User: What are the target and the starting antibody?

Expert: The target is a carrier domain-containing protein from Gammaproteobacteria, possibly one domain of it: MGLDAVEFIISIEKHYSITLPDEDLEGLAVVGNFVVYVANACEMQNGNEIEFEEVYETVKCFLYRDFNIPANEINLKSHFVNDLGMG

The starting binder is an antibody Fv: VH: EVQLVESGGGLVQPGGSLRLSCAASGFTSSNYFIHWVRQAPGKGLEWVGAILPKLGYTNYADSVKGRFTISADTSKNTAYLQMNSLRAEDTAVYYCARLFIKGRYFSLLYWGQGTLVTVSS VL: DIQMTQSPSSLSASVGDRVTITCRASQVIDNSVAWYQQKPGKAPKLLIYAATKLQSGVPSRFSGSGSGTDFTLTISSLQPEDFATYYCQQGDFISFTFGQGTKVEIK

Structure prediction before any mutation:
Amino acid sequence: MGLDAVEFIISIEKHYSITLPDEDLEGLAVVGNFVVYVANACEMQNGNEIEFEEVYETVKCFLYRDFNIPANEINLKSHFVNDLGMG
Amino acid sequence: EVQLVESGGGLVQPGGSLRLSCAASGFTSSNYFIHWVRQAPGKGLEWVGAILPKLGYTNYADSVKGRFTISADTSKNTAYLQMNSLRAEDTAVYYCARLFIKGRYFSLLYWGQGTLVTVSS
Amino acid sequence: DIQMTQSPSSLSASVGDRVTITCRASQVIDNSVAWYQQKPGKAPKLLIYAATKLQSGVPSRFSGSGSGTDFTLTISSLQPEDFATYYCQQGDFISFTFGQGTKVEIK
């Protein structure tokens, strides 16, 4: 993921008031893995239990807003690079 | 204390149907996945499928796709495995397990004790 | 579709021996690999997660290593209670694949 991915990560971090370390992100190329990771980070860092569905909807919203990826092209098994073109 | 208890196993004829239950007890968040894993007598572990109950999102192994359906009732903390068109090769102990997340890594830490399904004429 | 191939399928060893079990993925995978111990009539028990990390409460004689396609579970000094079948597993949030299992028998 290039500079656009950095801005996506920053947007997620700001939206949830969390930190997503780079070493953890290198293995999170699948939407569902990322959604689960983010929800867990919210709970671990802030004590804030956020449902996986809410995180998933936020991710889809930001992908549409910032990358013009329609929500109907996104599923939990989508690969950010291979399936959604975020290279 | 998280506990998982499977129930509903038994003897069924080929082509028949059976529904298994996986009841969770203990304090848990609504963010969870239930996985079903089976083990035929004398054989290894085989992943069957999983559900994210709040979304109803499911995935299945190819060997059961189209015949098995996983569902959940979140008000009862219970997941179900509906098995249709049963075959002799579906004979196994069926375990339910919950996804364990540590950082970015996924595994199955919490398991039930299993329920036996026997498919025989 | 990713397959996990364990070897050997069974082995016999004496108390105190070093035991090594290998698991090979059909393609390069990340380190979301786990190892389980299963004794007869019991549910599997998680030993190792993330290919190398020891689960809480598991004795330090168990260790995991590997990356890419080749992963290894090692028991540094086999104890009588380690008689069991061992499985490797890879997966993500909604899908898992197990190796065929390795039965460890004590001579």

Residues are numbered sequentially along each chain, not by an antibody scheme.

User: Where is the site, and what are the outcomes based on?

Expert: The target's helices contribute acidic Glu23, Asp24 and Glu53, polar Asn33 and Asn40, and hydrophobic or aromatic Val36, Tyr37, Phe52 and Tyr56. Its loops add Leu28, Glu49 to Glu51, and Asn75 to Lys77. Every structure and outcome here is a computer prediction, unconfirmed by experiment. Each round is compared with the parent sequence, the best design up to that point.

User: What does VH Y57F, in CDR-H2, do?

Expert: It ranks about the same, so the parent sequence stays. VH Tyr57 rests against the target's Leu76, and phenylalanine keeps that contact while also touching Lys77. The ring seems to do the work, with little need for the hydroxyl.

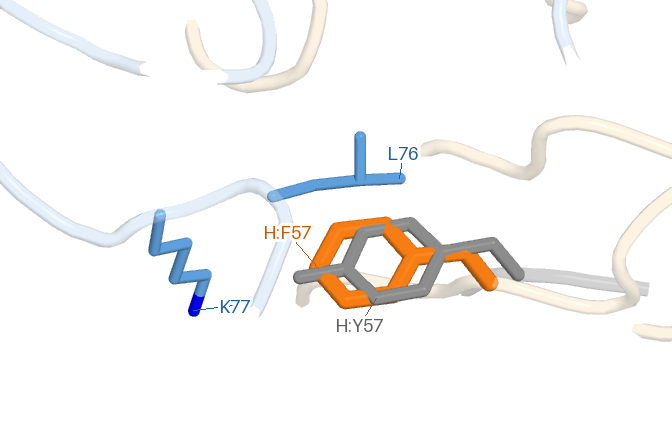
VH Y57F beside target Leu76 and Lys77, with the old side chain in gray, the new one in orange and target residues in blue. In every panel, a dashed line is a polar contact in that particular model; a bond that most other predictions lack is treated as absent in the text.

User: What about VH N31M, Y32N and G103Y together with VL F93G?

Expert: That set ranks far worse and is dropped. In the parent sequence, VH Asn31 hydrogen-bonds to the backbone of target Ile50 and Phe52, while VH Tyr32 and Gly103 only graze Phe52 and Tyr37, respectively. VL Phe93 covers target Gly32, Asn33, Val36 and Leu76. The mutant cannot be placed reliably, so its contacts are unknown. Losing that ring is a plausible cause, but the mutations cannot be separated here.

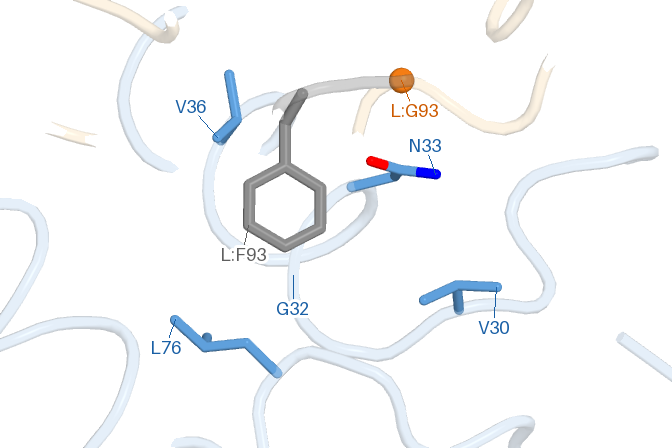
VL F93G with target Val30, Gly32, Asn33, Val36 and Leu76.

User: How does VH L52V, in CDR-H2, fare?

Expert: It ranks better and becomes the parent sequence. Leucine and valine both lie against the target's Phe52. Elsewhere, VH Ser29 switches its hydrogen bond from target Glu49 to Glu43. The shorter side chain may let the loop settle more comfortably, though the contacts give no clear reason for the gain.

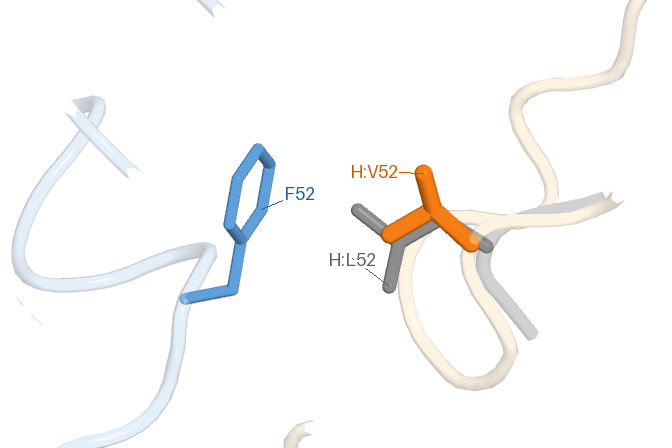
VH L52V next to target Phe52.

User: And VH V52L, L55E, L99H and I101L?

Expert: Together they are predicted to be very harmful, and none is kept. Beforehand, VH Val52 and Leu55 touch target Phe52, Leu55 also meets Glu53, VH Ile101 sits on Val36, and VH Leu99 has no lasting contact. Afterwards, no trustworthy complex emerges. A glutamate beside the target's Glu53 could be repelled, but that remains an inference when so much changes at once.

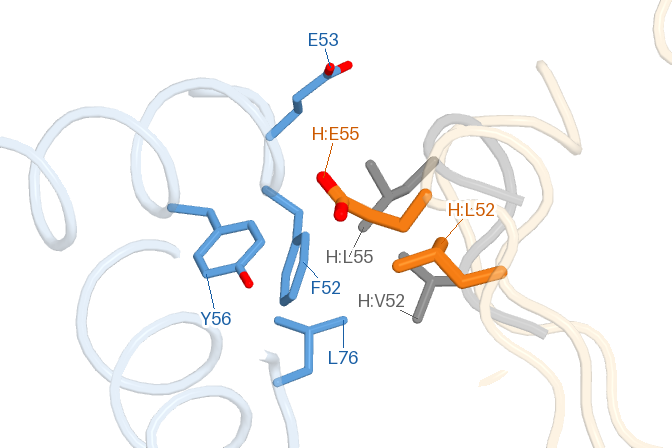
VH L55E and V52L with target Phe52, Glu53, Tyr56 and Leu76.

User: What happens with VH N31S, L55R, I101N and G103D?

Expert: This combination ranks far worse, and the parent sequence stands. Its position on the target is too uncertain to read new contacts. It shortens VH Asn31, which bonds to the target backbone, and puts charged or polar groups where VH Leu55 and Ile101 meet target Phe52 and Val36. It also adds an acid where VH Gly103 brushes target Asp24. Any of these could contribute.

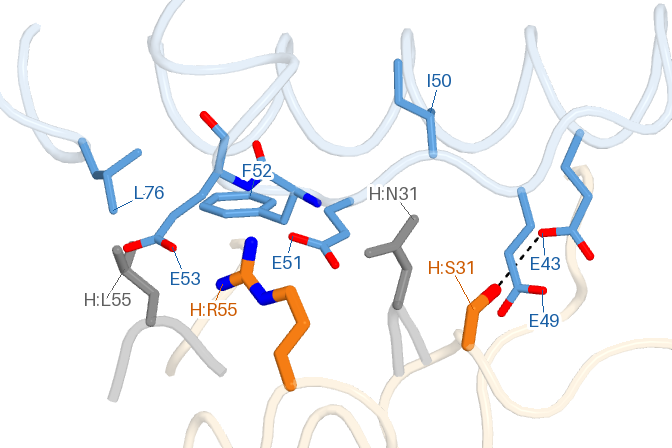
VH N31S and L55R with target Glu43, Glu49, Ile50, Glu51, Phe52, Glu53 and Leu76.

User: What does VH I101V, in CDR-H3, do?

Expert: It is predicted to be helpful and is carried forward. In the parent sequence, isoleucine contacts target Val36, whereas valine reaches both Val36 and Asn40. Valine keeps the branched, hydrophobic character with one carbon fewer, which probably fits this helix face more closely.

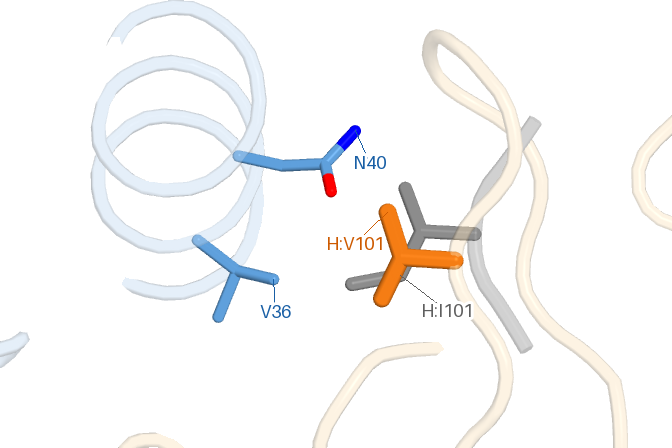
VH I101V with target Val36 and Asn40.

User: How about VH R104K and F106Q with VL D92Y and F93N?

Expert: The result ranks far worse, with no dependable placement, and is discarded. In the parent sequence, VH Arg104 hydrogen-bonds to the backbone of target Glu23 and lies along Asp24, Leu28 and Tyr37. VL Asp92 forms a salt bridge with target Lys77, and VH Phe106 and VL Phe93 both cover Asn33 and Val36. Replacing those rings with amides probably strips hydrophobic cover from the helix, although no single mutation can be blamed.

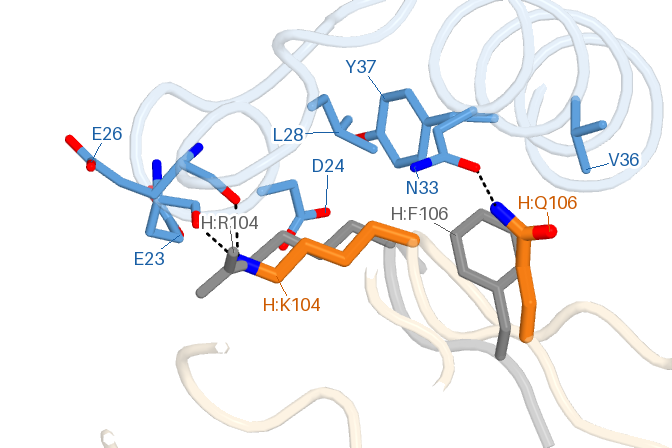
VH R104K and F106Q with target Glu23, Asp24, Glu26, Leu28, Asn33, Val36 and Tyr37.

User: And VH Y105F, in CDR-H3?

Expert: It is predicted to be harmless, but brings no gain and is not adopted. Neither ring makes steady contact with the target, so the hydroxyl appears to have no interface role.

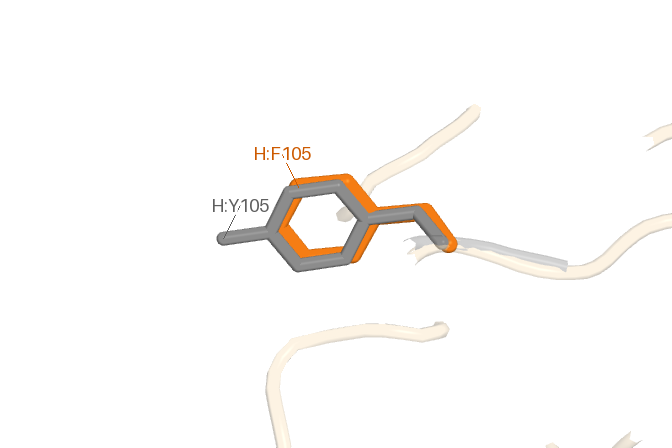
VH Y105F, with no target residue near enough to draw.

User: What about VH S30R, in CDR-H1?

Expert: The ranking hardly moves, so the parent sequence is retained. Serine only skims target Glu49 and Glu51, while arginine forms a salt bridge with Glu49 and leans on Glu51. VH Asn59 also gains contact with target Lys77. The charge suits this acidic loop, but an exposed salt bridge may barely repay the cost of displacing water.

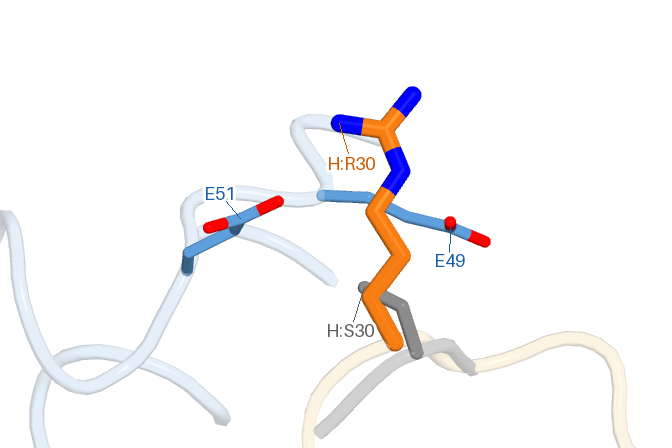
VH S30R with target Glu49 and Glu51.

User: How does its neighbor respond to VH N31H?

Expert: This ranks level with the parent sequence and is not kept. Asparagine bonds to the backbone of target Ile50 and Phe52. Histidine instead contacts Ala39 and hydrogen-bonds to Glu43. One polar arrangement apparently substitutes for the other.

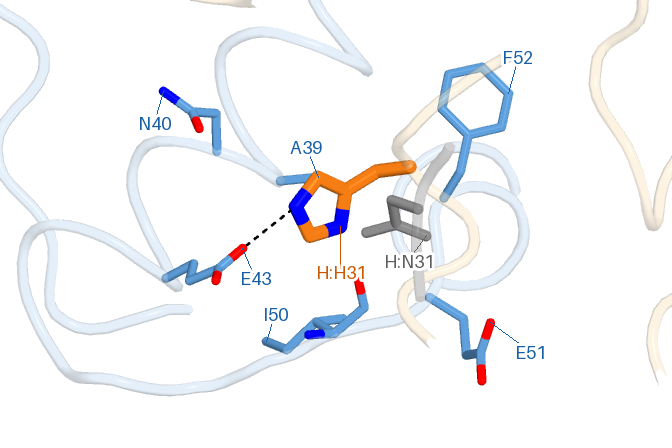
VH N31H with target Ala39, Asn40, Glu43, Ile50, Glu51 and Phe52.

User: What comes of VH S30R, F33V, K102Y and Y105F together?

Expert: They rank better, and all enter the parent sequence. VH Arg30 now forms a salt bridge with target Glu51 and a backbone hydrogen bond with Glu49, to which VH Ser29 also bonds again. VH Phe33 lay on target Val36 and Phe52, but valine scarcely reaches Phe52, and VH Leu55 loses its contact with that ring. VH positions 102 and 105 have no steady target contact before or after. Since S30R and Y105F were each neutral alone, the gain may come from F33V, K102Y or the combination.

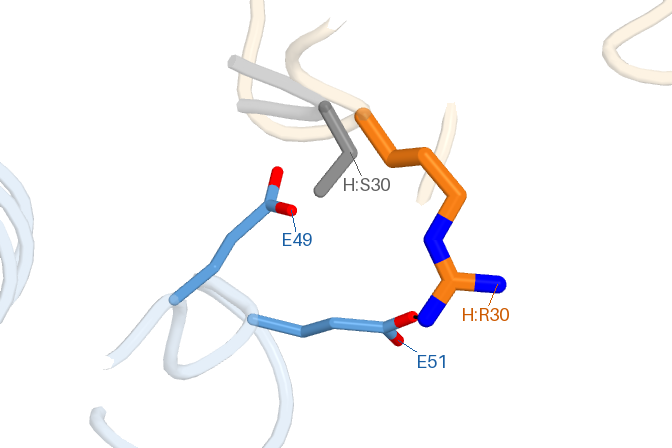
VH S30R with target Glu49 and Glu51.

User: What does VH K54S, in CDR-H2, do?

Expert: It is predicted to be harmless without improving anything, so lysine stays. By now VH Lys54 only brushes target Glu51 and Glu53, and serine is similarly marginal near Phe52 and Glu53. VL Phe93 loses its contact with target Leu76. The charge seems dispensable in this background.

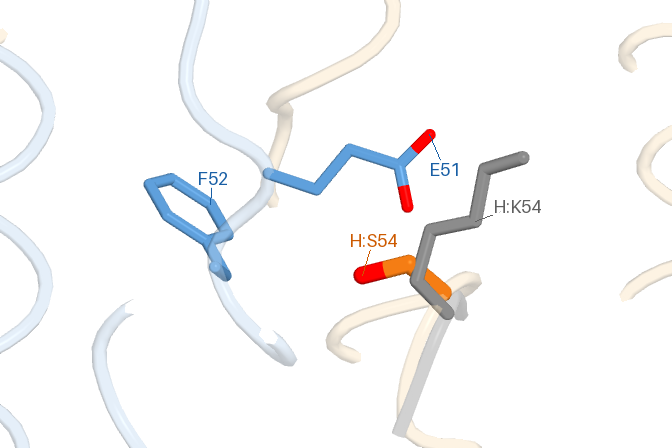
VH K54S with target Glu51 and Phe52.

User: And VH Y32D, in CDR-H1?

Expert: It ranks worse and is rejected. Both residues make only glancing contact with target Phe52, so the contacts do not explain the drop. Aspartate may be unwelcome near the target's glutamates, or the tyrosine may support the shape of its own loop.

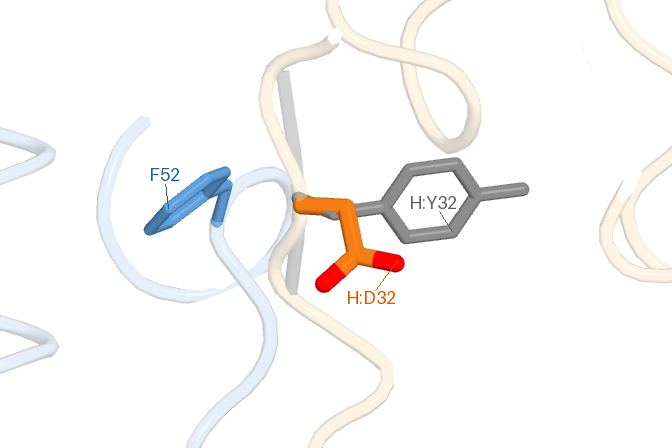
VH Y32D near target Phe52.

User: What about VL T52D, in CDR-L2?

Expert: It ranks about the same, leaving the parent sequence unchanged. Neither threonine nor aspartate engages the target consistently, which probably explains why an acid is tolerated here.

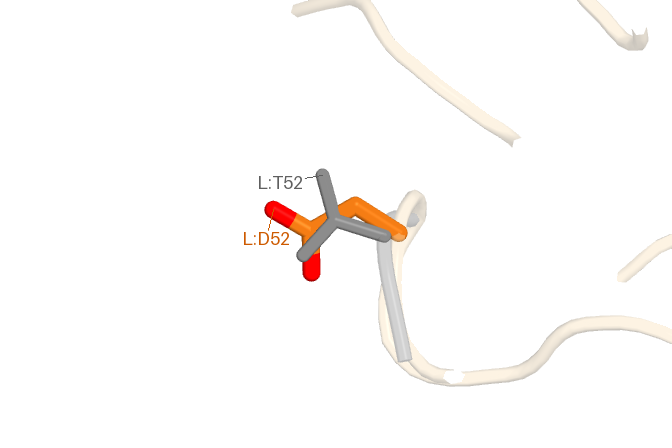
VL T52D, with no target residue within drawing range.

User: How does VL S32A, in CDR-L1, fare?

Expert: This mutation is predicted to be neutral and is not carried forward. The position has no stable target contact with or without its hydroxyl. VH Arg104 loses its contact with target Tyr37, at no apparent cost.

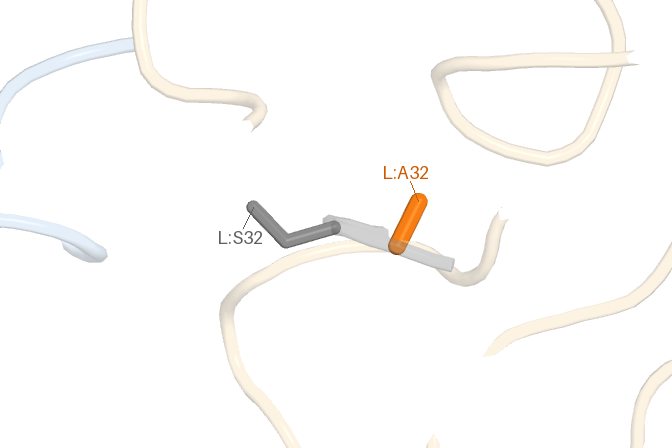
VL S32A, with no target residue close enough to show.

User: What does VL F93I, in CDR-L3, do?

Expert: It ranks far worse, so phenylalanine stays. The ring spans target Gly32, Asn33, Val36 and Leu76, and the residue makes a backbone hydrogen bond with Asn33. Isoleucine keeps only the packing against Asn33 and Val36. VH Val101 and Phe106 also lose Val36, and VH Arg30 loses its salt bridge. New contacts from VH Leu55 to target Phe52 and Leu76, and from VH Thr58 to Lys77, do not compensate. A broad, flat ring seems to seat the whole interface, consistent with the earlier sets containing F93G and F93N.

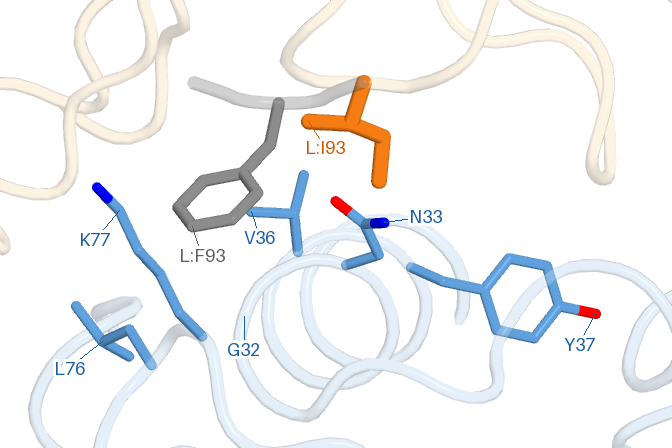
VL F93I with target Gly32, Asn33, Val36, Tyr37, Leu76 and Lys77.

User: Which design is best overall?

Expert: The one carrying VH S30R, F33V, L52V, I101V, K102Y and Y105F ranks far better than the start and has a confidently predicted interface: VH: EVQLVESGGGLVQPGGSLRLSCAASGFTSRNYVIHWVRQAPGKGLEWVGAIVPKLGYTNYADSVKGRFTISADTSKNTAYLQMNSLRAEDTAVYYCARLFVYGRFFSLLYWGQGTLVTVSS VL: DIQMTQSPSSLSASVGDRVTITCRASQVIDNSVAWYQQKPGKAPKLLIYAATKLQSGVPSRFSGSGSGTDFTLTISSLQPEDFATYYCQQGDFISFTFGQGTKVEIK

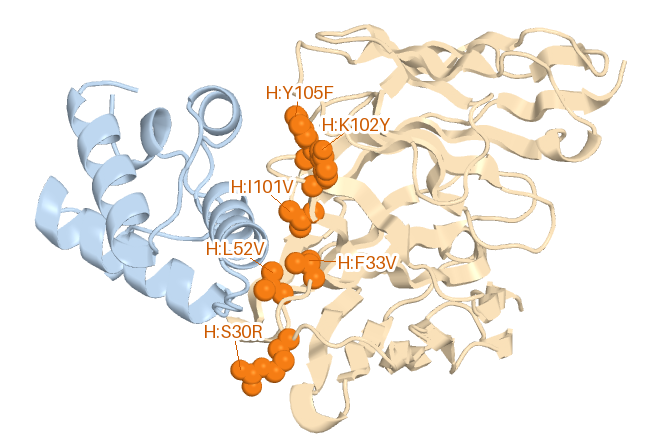
The final complex, with the target in pale blue, the binder in pale orange and side chains that differ from the start as orange spheres.

User: What does this target want from a binder?

Expert: The predictions favor hydrophobic cover over the target's Gly32, Asn33 and Val36. Phenylalanine at VL 93 has the clearest support, joined by VH Phe106 and a compact valine at VH 101. Near target Phe52, valine is preferred to leucine at VH 52, and either ring works at VH 57 against Leu76.

Around the acidic edges, the best model uses VH Ser29, Arg30 and Asn31 against target Glu49 to Phe52, with histidine an acceptable alternative at VH 31. VH Leu55 lies on target Glu53 and Tyr56, and VH Arg104 pairs with Asp24, though neither is tested alone. An added salt bridge does not by itself ensure a better rank.

The predictions argue against giving up the ring at VL 93, placing aspartate at VH 32, or making several hydrophobic contact residues polar at once.